# Reading a minibinder interface one mutation at a time

The target is a lipoprotein from Pseudomonadota.

Target sequence: MKTVSAFIATAALAALAGYSNIAAAATPAKVSDGVLTTPAGMTLYTFDNDAAGSGKSACNGPCATNWPPLQAEEGDQPSGDYSIVKRDDGKKQWAYKGKPLYQWANDKKPGDKTGDGVKNVWHAAKP

Starting minibinder sequence: SEEERQRRVERIEREIARLRGISETHIQRFYALEGRGGDPRILRILERRISALQDIVNALQRLAAAQ

All structures, and all judgments of whether a mutation helps or harms binding, are computed rather than measured.

## Helix 2 and the target's Lys119 and Asn120

Q: Binder Ser51 rests against target Asn120 and hydrogen-bonds to it, partly through backbone. Where does Ser51Asn belong: stronger binder, weaker binder, or no change?

A: A much weaker binder, by prediction. The mutant has no reliable bound pose, perhaps because the larger amide cannot fit so near Asn120. The starting design remains the reference, the design each new mutant is built on and compared with.

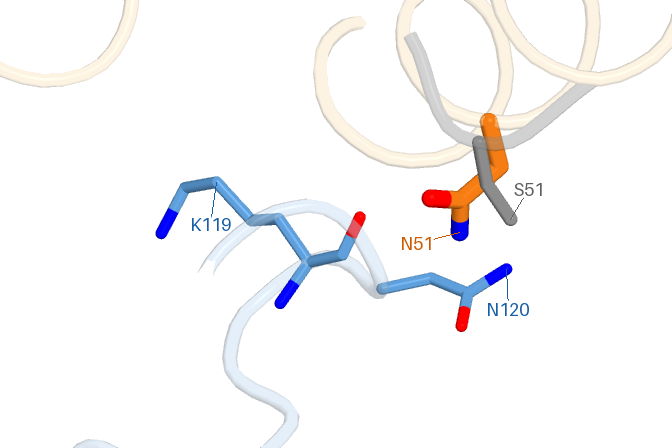
Ser51Asn beside target Lys119 and Asn120, with the old side chain gray, the new one orange and target residues blue. The close-ups each come from a single predicted structure, whose polar contacts are dashed; the text follows the consensus of the predictions, so the two can differ.

Q: Binder Glu47 lies against target Lys119 and forms a salt bridge with it. What is the verdict on Glu47Asp: tighter, looser, or the same?

A: Predicted tighter, and this mutant becomes the reference. Asp47 keeps the salt bridge without the packing. Elsewhere, binder Arg20 loses its packing against target Asn49 and Ala51, and binder Ser51 loses a hydrogen bond to target Asn120. A shorter acid may cost less flexibility to hold in place, but the contacts alone do not explain the gain.

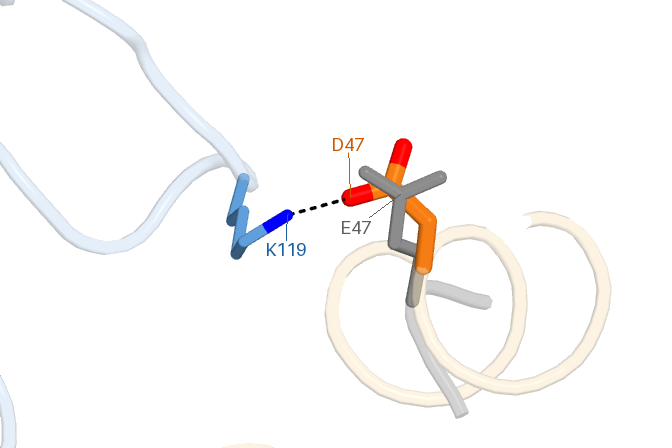
Glu47Asp beside target Lys119.

## Helix 1 and the surface around target Phe47 and Trp67

Q: Binder Glu34 only grazes target Asn66. In brief, what is the expected effect of Glu34His?

A: It is expected to diminish binding sharply, and no convincing complex emerges. So faint a contact does not explain this, though the lost negative charge may matter.

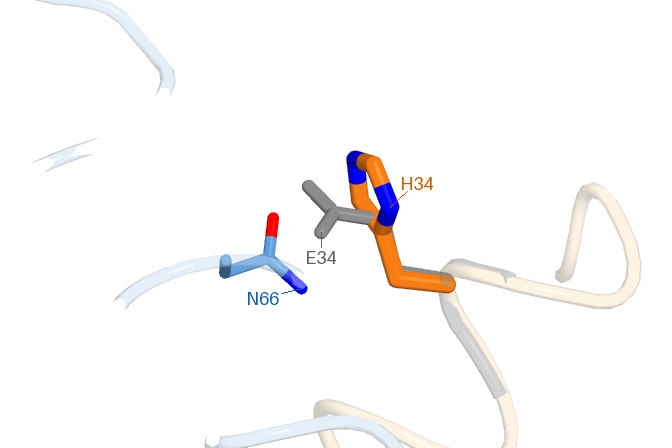
Glu34His laid onto the reference pose, near target Asn66.

Q: Binder Tyr31 nestles among target Pro62, Cys63, Asn66, Trp67 and Lys119, and hydrogen-bonds to Trp67. Does Tyr31Arg make a stronger binder, a weaker one, or no difference?

A: A far weaker one is predicted, with no dependable pose. A flexible, charged chain probably cannot replace a flat ring on this largely nonpolar patch.

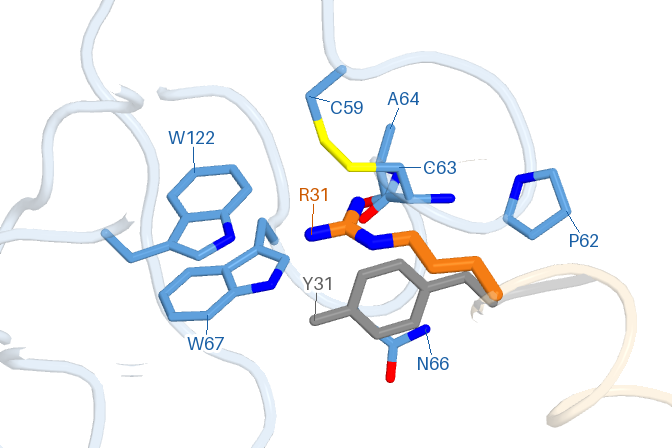
Tyr31Arg laid onto the reference pose, with target residues including Pro62, Cys63, Asn66 and Trp67.

Q: Binder Ile27 leans on target Phe47. Is binding with Ile27Trp tighter, looser, or the same?

A: Much looser, as modelled, and the binder's placement becomes uncertain. Tryptophan keeps the position hydrophobic, so its bulk is the likely problem.

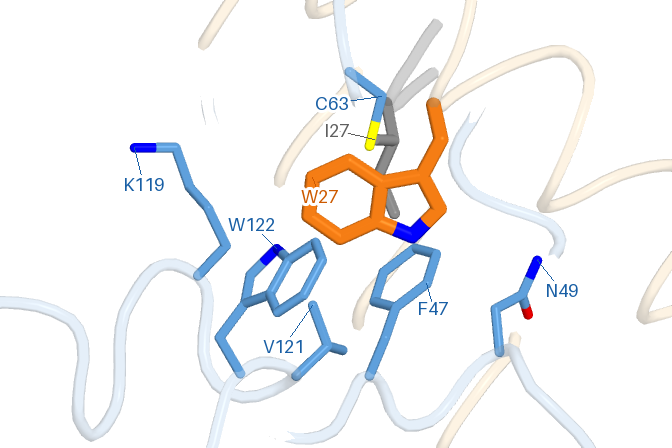
Ile27Trp among target residues including Phe47, Val121 and Trp122.

Q: Tyr31Glu replaces the binder ring that sits against target Pro62 and Cys63 and hydrogen-bonds to Trp67. What effect should we expect?

A: Binding is expected to fall steeply, with no trustworthy pose. Both charges fare badly here, which suggests that the missing ring is what matters.

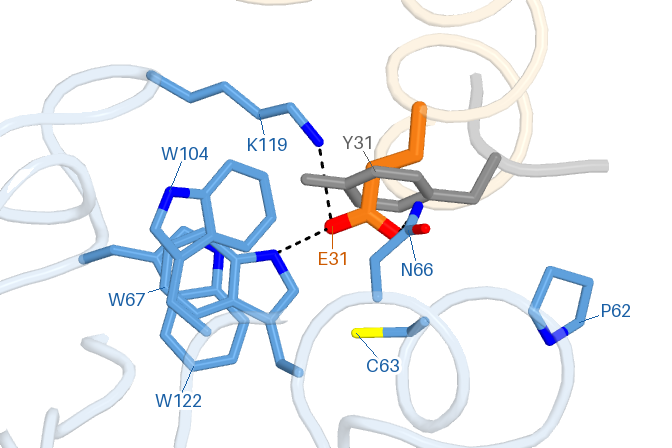
Tyr31Glu with target residues including Pro62, Cys63, Trp67 and Lys119.

Q: In the reference, binder Arg20 just brushes target Asp48 and Asn49. How would you sort Arg20Leu: stronger, weaker, or unchanged?

A: Predicted binding is far weaker, and the complex is poorly defined. The light contacts do not account for that, although leucine may forfeit a longer-range attraction to Asp48.

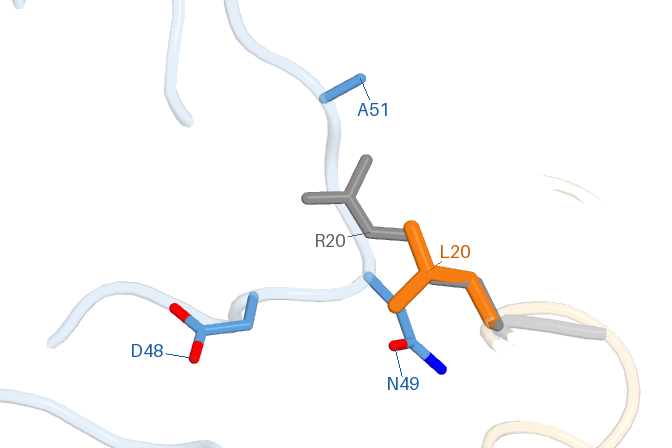
Arg20Leu laid onto the reference pose, near target Asp48, Asn49 and Ala51.

Q: Ile27Asp puts an acid where the binder's isoleucine meets target Phe47. Your verdict: tighter, looser, or the same?

A: Computed to be much looser, without a credible bound arrangement. Burying a carboxylate against a phenyl ring probably strips away its water and offers little in return.

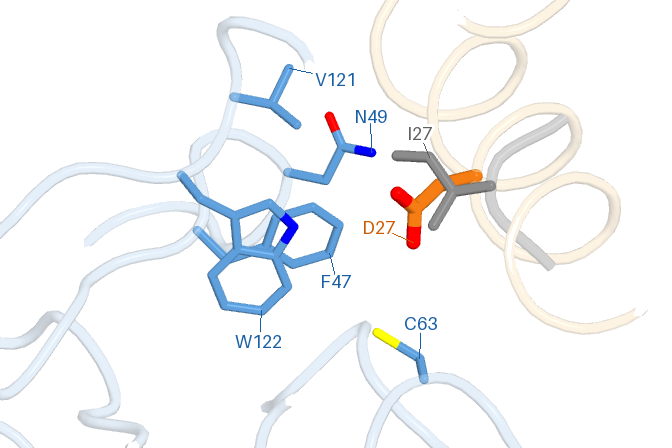
Ile27Asp among target residues including Phe47, Cys63 and Val121.

## Helix 1 around target Asn49

Q: Binder Glu24 makes only glancing contact with target Asn49 and Ala58. What is Glu24Asn expected to do?

A: It is expected to enhance binding, and it joins Glu47Asp in the reference. Asn24 lies against target Asn49 and hydrogen-bonds to it. Binder Ser23 also gains a hydrogen bond to Asn49, while binder Arg20 packs against Asn49 and bonds to the backbone of target Asp48. The shorter, neutral amide seems to let this stretch of helix settle onto the target loop.

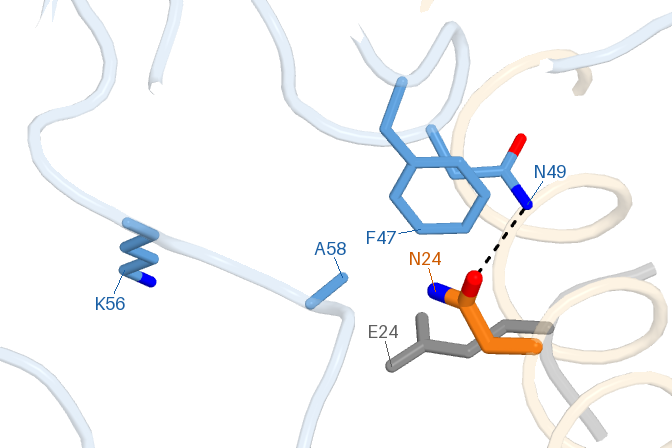
Glu24Asn with target Phe47, Asn49, Lys56 and Ala58.

Q: Binder Ser23 now hydrogen-bonds to target Asn49. Which bin fits Ser23Leu: stronger binder, weaker binder, or no change?

A: A much weaker binder in the prediction. Leu23 hardly reaches Asn49, and the binder also loses the Arg20 bond to target Asp48, the Asn24 packing against target Asn49 and a contact between Ile27 and target Cys63. Leucine has no hydroxyl to offer, and its size probably nudges the neighbors away.

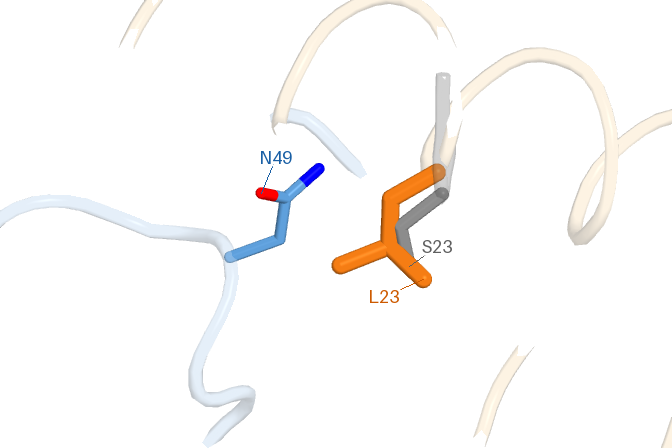
Ser23Leu beside target Asn49.

Q: Binder Ile27 touches both Phe47 and Cys63 of the target in this reference. Is Ile27Phe tighter, looser, or the same?

A: Far looser, by prediction, with no settled pose. Pairing aromatic rings can be favorable, but this result and the tryptophan mutant both suggest there is too little room.

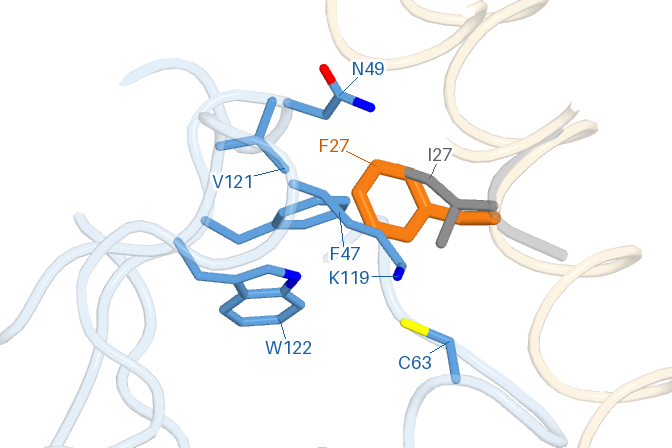
Ile27Phe among target residues including Phe47, Asn49 and Cys63.

## Helix 2 and the target's Val121

Q: Binder Ile50 sits against target Lys119 and Val121. What should Ile50Trp do to binding?

A: It is expected to diminish binding greatly. The mutant cannot be placed with confidence, plausibly because the indole is too large for the space between helix and loop.

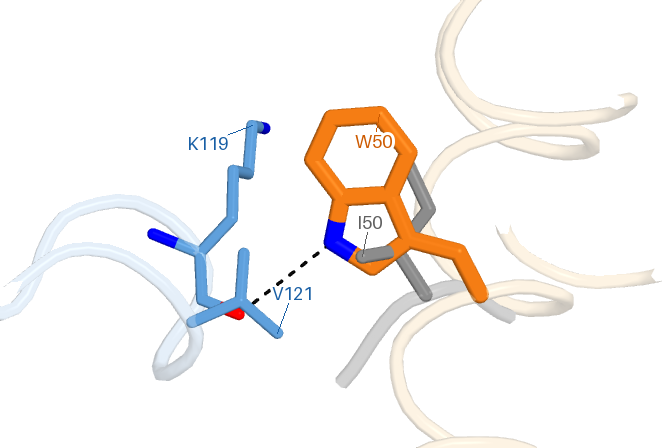
Ile50Trp beside target Lys119 and Val121.

Q: Ile50Leu swaps that same binder side chain, resting on target Lys119 and Val121, for its isomer. Stronger, weaker, or no change?

A: Predicted weaker, though less drastically. Leu50 loses Val121 and only skims Lys119. Hydrogen bonds from binder Gln54 to target Asp48 and from binder Asp55 to target Asn120 also disappear. With size unchanged, the position of isoleucine's branch appears to matter.

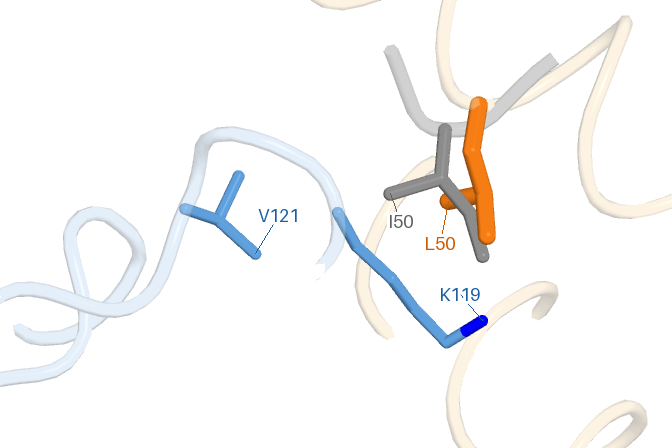
Ile50Leu beside target Lys119 and Val121.

## Along the binding face of helix 1

Q: Binder Arg20 now bonds to the backbone of target Asp48 and lies along target Asn49. What is your call on Arg20Pro: tighter, looser, or the same?

A: Modelled as much looser, with no reliable complex. Proline cannot supply arginine's hydrogen bond and may also distort the helix. Since leucine fares badly too, the arginine itself probably contributes.

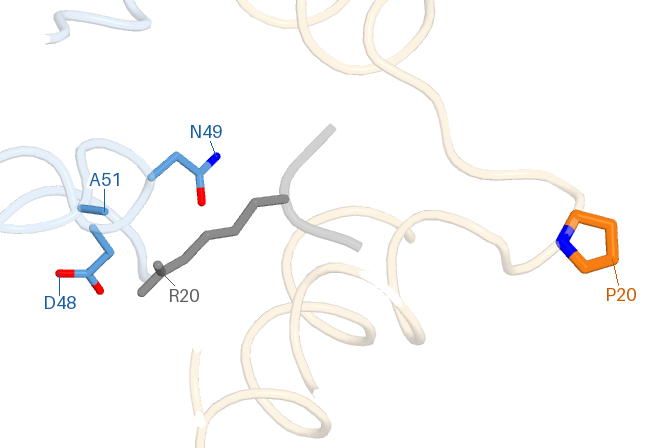
Arg20Pro laid onto the reference pose, near target Asp48, Asn49 and Ala51.

Q: Ile27Val trims a carbon from the binder side chain touching target Phe47 and Cys63. What is the expected effect?

A: It is expected to enhance binding, and it is carried into the reference. Val27 keeps Phe47 but lets go of Cys63. Binder Asn24 trades its hydrogen bond to target Asn49 for one to the backbone of target Ala58, and gains packing against Ala58 and Phe47. The smaller hydrophobic side chain may allow the helix to sit more snugly.

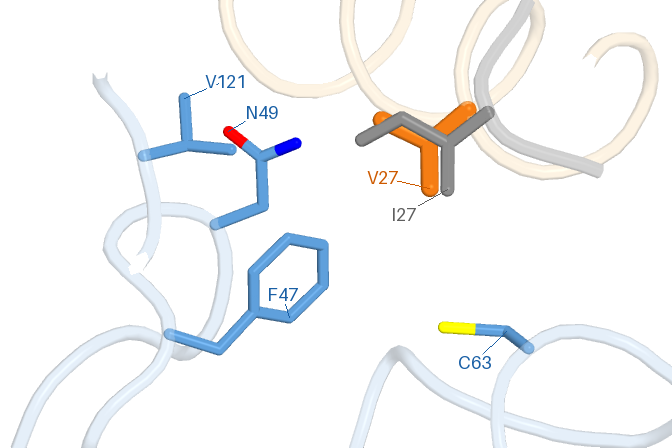
Ile27Val with target Phe47, Asn49, Cys63 and Val121.

Q: Binder Tyr31 still contacts target Pro62, Cys63, Asn66, Trp67 and Lys119, with its hydrogen bond to Trp67. Where does Tyr31Trp fall: stronger, weaker, or unchanged?

A: Weaker, by prediction. Trp31 keeps those packing partners and adds target Trp104, but the hydrogen bond is gone. An aromatic ring seems to preserve the fit better than either charged residue, while the extra surface apparently cannot make up for tyrosine's hydroxyl.

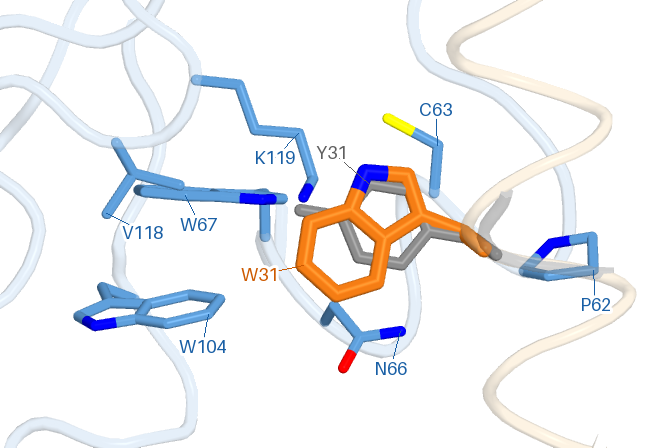
Tyr31Trp with target residues including Pro62, Asn66, Trp67 and Trp104.

## The interface as a whole

The best design carries Glu24Asn, Ile27Val and Glu47Asp, and is predicted to bind far better than the start.

Its sequence: SEEERQRRVERIEREIARLRGISNTHVQRFYALEGRGGDPRILRILDRRISALQDIVNALQRLAAAQ

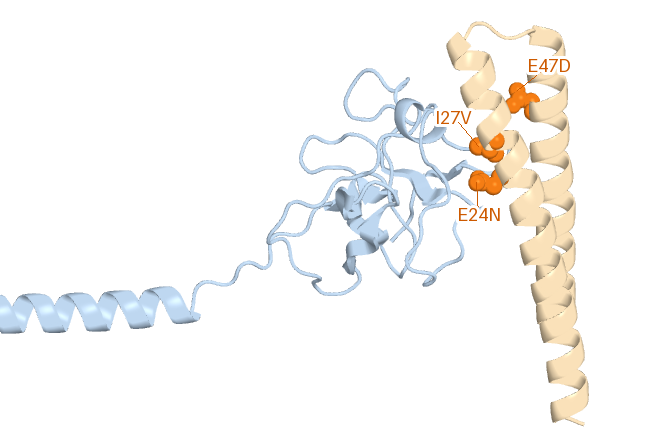
The whole final complex, with the target pale blue, the binder pale orange and side chains that differ from the start as orange spheres.

On binder helix 1, the predictions favor tyrosine at 31, which both covers the target patch around Pro62 and hydrogen-bonds to Trp67, and a small hydrophobic residue at 27, with valine the best tried against target Phe47. Beside these they favor a polar group of Arg20, Ser23 and Asn24, which engages target Asp48, Asn49 and Ala58.

On binder helix 2, they favor a short acid at 47 for target Lys119, isoleucine at 50 against target Lys119 and Val121, and a small serine at 51 beside target Asn120. Binder Gln28, Phe30, Gln54 and Asp55 also contact the target in the model, but no mutant tests them.

The predictions disfavor large rings at binder positions 27 and 50, charges at 27 and 31, and nonpolar replacements at 20 and 23. They also favor glutamate over histidine at 34, for unclear reasons. Every predicted gain here comes from a shorter side chain whose chemistry suits its partner on the target.